Q: The target is a eukaryotic CDC20/Fizzy WD40 domain-containing protein, possibly just one domain of it.

Target sequence: MLASGGNDNLLNVWDIRRSAGAPTSAPLFVMHEHQAAVKALAWCPWQKHLLASGGGTADRCIRFWSMQTGQLINAIDTHSQVCSLIWSVHEHELVSSHGYSHNQLILWKYPSMVKAAELTGHTSRVLHMAQSPDGTTVVSAAADETLRFWRILGSDADARRRQTESVLSASPWTGASVVR

Starting minibinder sequence: GPFDYKITVSFEERDDTLIAYVSDDRGLLPPGRTIRIRIEGPADASQLAMIAEAIKKAVLDRLGITYVLRPD

Backbone model:
Amino acid sequence: MLASGGNDNLLNVWDIRRSAGAPTSAPLFVMHEHQAAVKALAWCPWQKHLLASGGGTADRCIRFWSMQTGQLINAIDTHSQVCSLIWSVHEHELVSSHGYSHNQLILWKYPSMVKAAELTGHTSRVLHMAQSPDGTTVVSAAADETLRFWRILGSDADARRRQTESVLSASPWTGASVVR
Amino acid sequence: GPFDYKITVSFEERDDTLIAYVSDDRGLLPPGRTIRIRIEGPADASQLAMIAEAIKKAVLDRLGITYVLRPD
């Protein structure tokens, strides 16, 4: 399966495998509930049919979808645009990143959606995130031209309490750089 | 079937700077594209892997490629 989000506020889910005997170009599901562009999408690594999606400024919601039914499971208003989403590979947890006004990352327990941590330090929208190979650390890339490393994932409770491990200055994809 | 677009990121460390060289297998990126990252010491393999993945996500987003494929 493949999930796509667009500026038309739709979330589409596609079966990219060929159908026997008939070509199809229609999505398996079309989801209409988001009130803004859908830029954040993440397939749950421990529940194959579970998809998380996040909406932009006018929407502010994280939404969870079942691929078994094509139905919305739950929606959480985060009060800020949802720029990206990643699922922990170790714990039943989700990380979301946000823009104005706090430019934060939020670690959520799933399915309760209780905030386990809220991480501040970025000064502009947190556009992208990645998880370390060992599943303990998140890197966040923001429009403030920095990368921040957060050791917040896994079962170590002391690591979950830290805000920022280190800060790197980077020109994101398009930017200028500082050369020494 | 064009969902297998590949972006390659490789690194060169120079003093306090990490230079990321970004290329792709379809020529959608300008040649010679680099991203410069100030670092405080040698980057370890875990940091390099995370930086590479963040760069790939940023490149895909800029190209309007926002699809996510479910792992089998």

A: Every structure and binding effect described here is a computational prediction, not a measurement.

Q: With the starting binder as the reference, consider I to Y at position 35 and R to N at position 70. Do they raise, lower or preserve binding?

A: They are predicted to preserve it, so the reference stays. Y35, on the binder's third strand, rests against target W173 as I35 does. N70, near the binder's end, keeps its contacts with target M1 and W43 but loses a hydrogen bond to the K48 backbone, which seems dispensable.

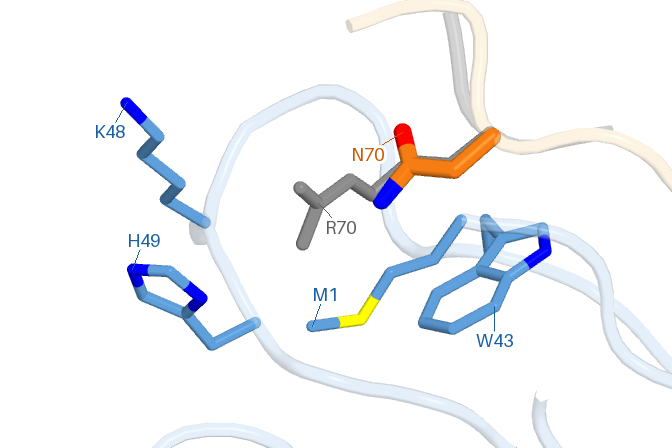
R to N at binder position 70, with the old side chain gray, the new one orange, and target M1, W43, K48 and H49 blue. Here and below, any dashes link polar atoms that lie close in one sampled model; the text goes by what most predictions agree on, which may be fewer bonds.

Q: Is binding preserved with D to S at position 16 and V to A at position 68?

A: No, predicted binding drops sharply, and the model cannot place the binder reliably. In the reference, V68 on the fourth strand pairs with the backbone of target A3 and packs against L41 and W43, while loop residue D16 makes no lasting target contact. This candidate cannot separate the two edits.

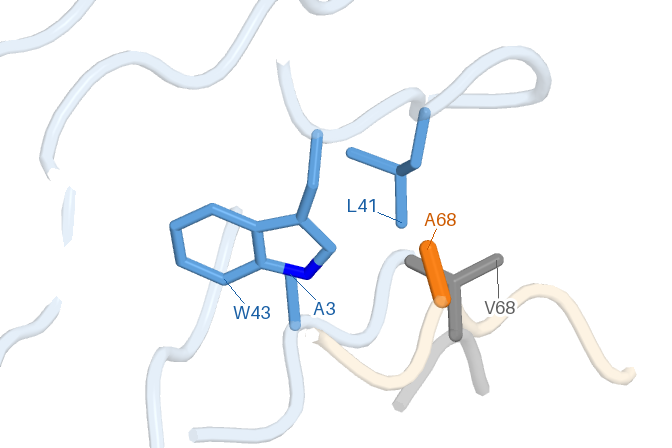
V to A at position 68, with target A3, L41 and W43.

Q: Is D to K at position 16 with R to I at position 70 better, worse or a tie?

A: Much worse, by prediction. I70 keeps and loses the same contacts as the tolerated N70, and binder R36 loses its backbone bond to target S171. K16 makes no steady target contact, so the charge reversal may act indirectly, perhaps through the binder's fold.

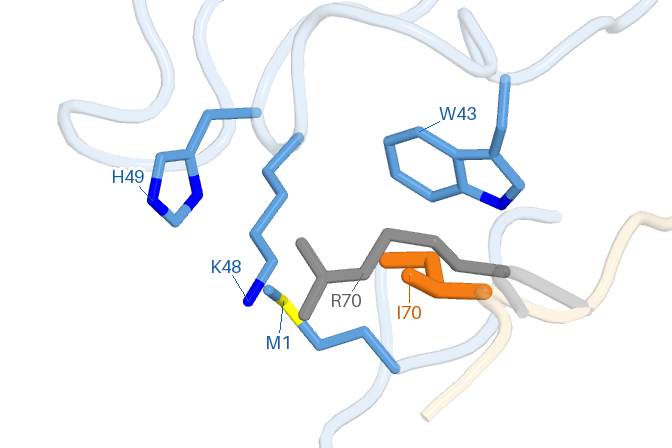
R to I at position 70, with target M1, W43, K48 and H49.

Q: Do T to N at position 66 and L to E at position 69 weaken or strengthen the grip?

A: They strengthen the predicted grip, and this candidate becomes the reference. Loop residue T66 hydrogen-bonds only to the backbone of target G5. N66 reaches the backbones of G5, V38 and K39 and packs against K39, plausibly because an amide suits exposed backbone groups. E69 touches target I16 as L69 does. Binder D61 also gains a salt bridge to K39, and binder P2 a contact with target A22. Neither edit can take sole credit.

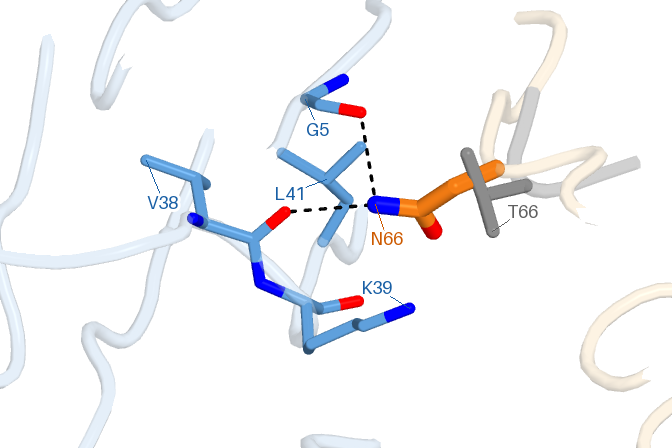
T to N at position 66, with target G5, V38, K39 and L41.

Q: In the model, do R to W at position 38 and E to D at position 53 tighten or loosen the complex?

A: They loosen it greatly, leaving no dependable modelled arrangement. In the reference, strand residue R38 has no steady target contact and helix residue E53 only grazes target A130, so the contacts do not explain this.

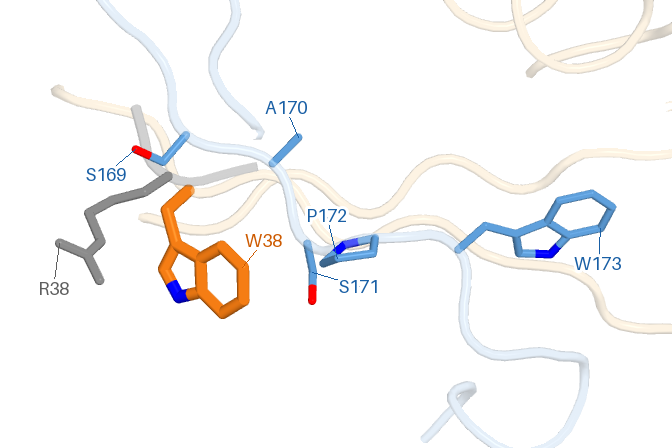
R to W at position 38, with target S169 through W173.

Q: How does G to L at position 32 with M to W at position 50 compare with the reference in affinity?

A: It is predicted to fall far short, with no trustworthy placement. M50, on the binder's helix, nestles among target Q131, S132, T137, V139 and F149, where a rigid tryptophan may not fit. Loop residue G32 only brushes target V178, but replacing glycine could also strain the loop.

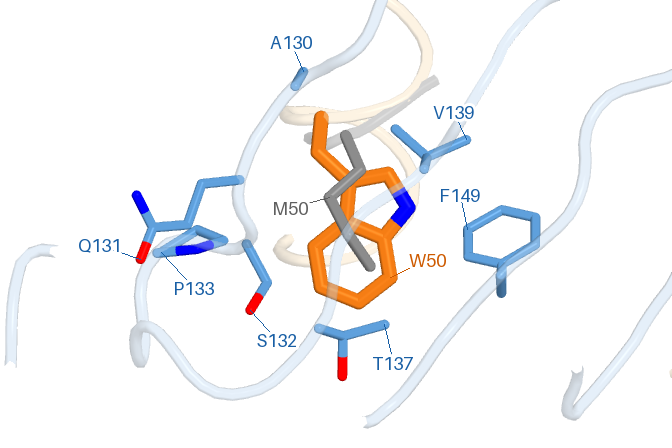
M to W at position 50, with target Q131, S132, T137, V139 and F149.

Q: Take I to Y at position 35 and M to F at position 50. Does binding rise, fall or hold?

A: Predicted binding falls steeply, again without a reliable arrangement. I35 has no steady target contact in this reference, and Y35 is tolerated in the first candidate. Suspicion therefore falls on position 50, whose pocket seems to prefer flexible methionine to an aromatic ring.

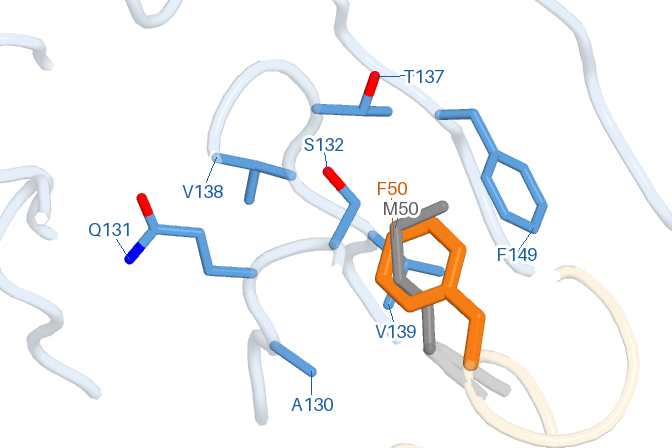
M to F at position 50, with target Q131, S132, T137, V139 and F149.

Q: Does binding survive R to K at position 33 and V to A at position 68?

A: Yes, it is essentially preserved in the model, and the reference stays. Neither residue at loop position 33 holds onto the target. A68 stops packing against target W43 but keeps the L41 contact and its backbone bonds to A3 and W43, so those may matter more than side-chain size. This also points toward position 16 in the second candidate's drop, although the reference has since changed.

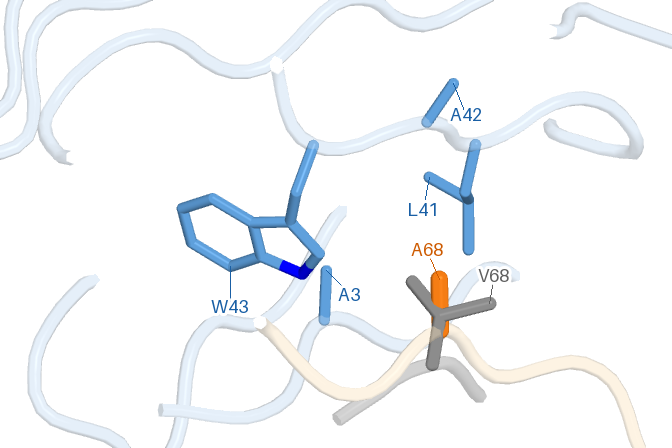
V to A at position 68, with target A3, L41, A42 and W43.

Q: Better, worse or tie: F to L at position 3 with I to A at position 37?

A: Far worse, the model predicts. Strand residue I37 packs against target L147, whereas A37 merely skims S169 and A170, probably leaving a hydrophobic patch uncovered. The edit near the binder's start trades target A22 for L2 and I16, and may contribute too.

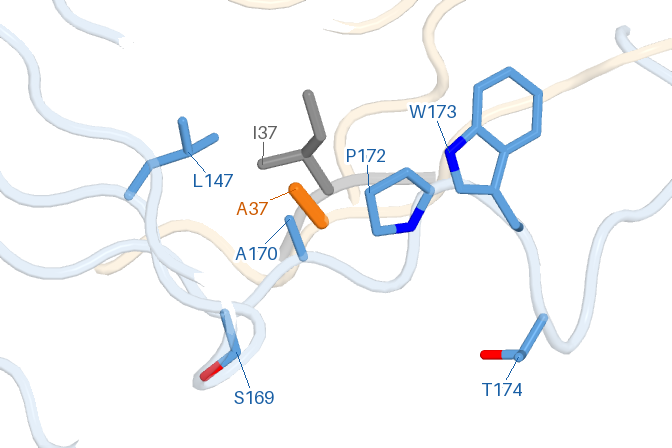
I to A at position 37, with target L147, S169, A170 and W173.

Q: Is the grip weaker or stronger with I to L at position 35 and D to T at position 61?

A: It is predicted to be weaker. L35 adds only a faint touch on target S177. On the helix, T61 still packs against target H128 but, being neutral, cannot form the salt bridge to K39, a likely cost. Binder N66 also stops packing against K39.

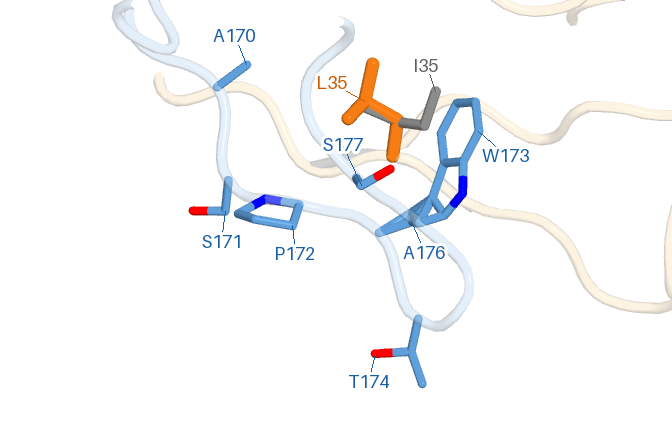
I to L at position 35, with target W173, A176 and S177.

Q: Does the complex tighten or loosen with I to K at position 37 and D to F at position 61?

A: The modelled complex loosens greatly, and the binder shifts. K37 leaves target L147 to contact V179, R180 and the E145 backbone. F61 keeps the H128 contact but loses the K39 salt bridge. Each edit seems to mismatch its site, one putting charge at a hydrophobic patch and the other removing it beside a lysine.

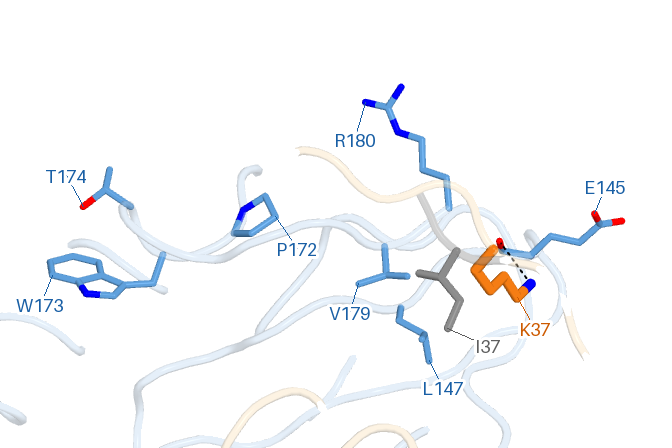
I to K at position 37, with target E145, L147, V179 and R180.

Q: Where does S to T at position 46 with D to E at position 61 stand against the reference?

A: It falls short in predicted affinity. Like S46, helix residue T46 scarcely meets target S132 and P133. E61 keeps the negative charge but hydrogen-bonds to target H128 instead of pairing with K39, suggesting that length matters too. Binder A49 also loses its packing against P133.

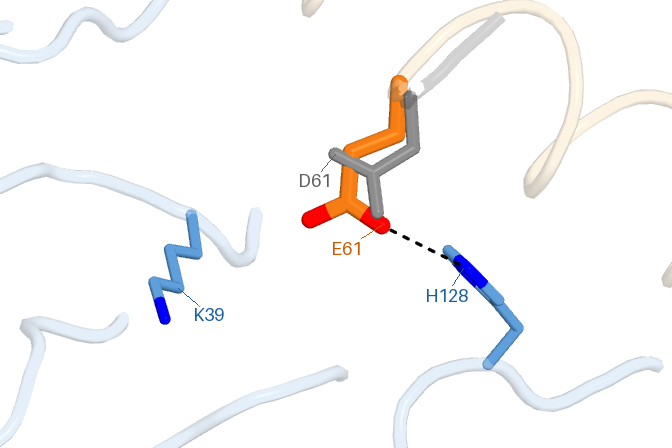
D to E at position 61, with target K39 and H128.

Q: Consider R to I at position 33 and A to L at position 43. Is binding raised, lowered or preserved?

A: Predicted binding is raised, and this candidate becomes the reference. Neither original loop residue has a steady target contact. I33 now packs against target W173 and V178, and L43 lightly touches L168. Added hydrophobic contact may help, though the edits' shares are unknown.

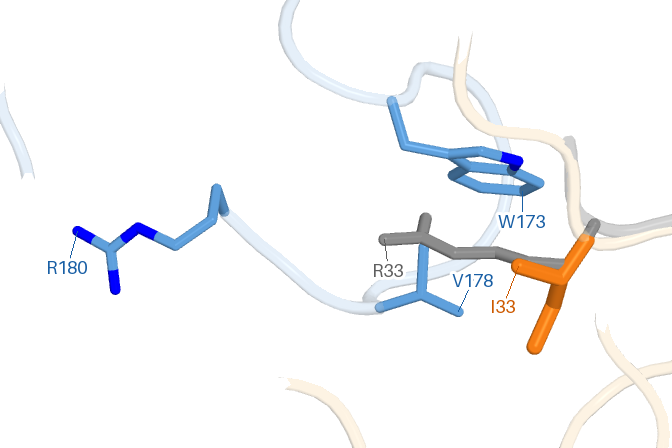
R to I at position 33, with target W173, V178 and R180.

Q: Is binding maintained with A to D at position 49 and A to V at position 54?

A: Yes, it is predicted to be about the same, so the reference stays. Both sit on the helix. A54 only grazes the target, while V54 packs against H128, M129, A130, V139 and A141. D49 loses most of alanine's contact with target P133. The effects may cancel, or both may be small.

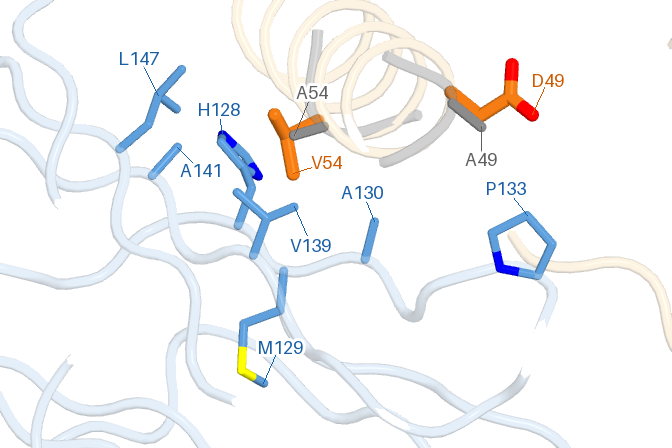
A to V at position 54 and A to D at position 49, with target H128, M129, A130, P133, V139 and A141.

Q: Is T to E at position 17 with I to M at position 33 better, worse or a tie?

A: A predicted tie, and the reference stays. Position 17, on the second strand, makes no steady target contact either way. M33 gives up the packing against target W173 and V178, so those contacts do not appear essential.

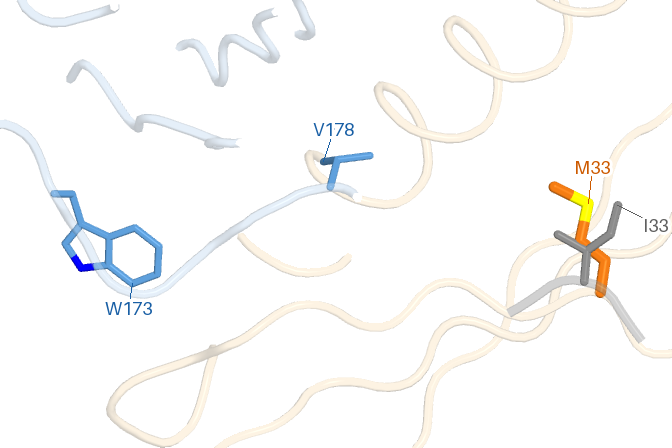
I to M at position 33, with target W173 and V178.

Q: Which design is best overall?

A: The one carrying R to I at position 33, A to L at position 43, T to N at position 66 and L to E at position 69. Its predicted binding is far better than the start's, with a confidently modelled interface.

Final sequence: GPFDYKITVSFEERDDTLIAYVSDDRGLLPPGITIRIRIEGPLDASQLAMIAEAIKKAVLDRLGINYVERPD

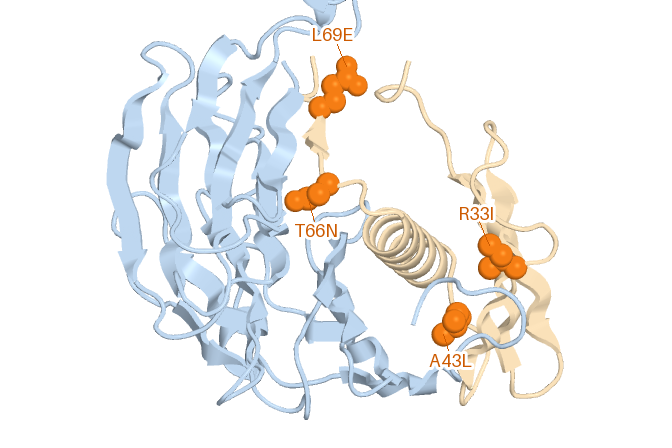
The final complex, with the target pale blue, the binder pale orange, and side chains that differ from the start as orange spheres.

Q: What does this target want from a binder?

A: The predictions favor backbone pairing in two places: binder positions 36 and 38 with target S171 and S169, and positions 66, 68 and 70 with target G5, A3 and M1. For side chains, they favor flexible M50 in the pocket by target V139 and F149, hydrophobic I37 against L147, and short, acidic D61 beside K39, with the amide of N66 nearby. Hydrophobic residues at 33 and 43 may help, while 35, 68 and 70 tolerate some change.

They argue against aromatics at 50, small or charged residues at 37, and replacing D61 or D16, even though D16 has no steady target contact. Because every candidate carries two edits, these preferences remain inferences.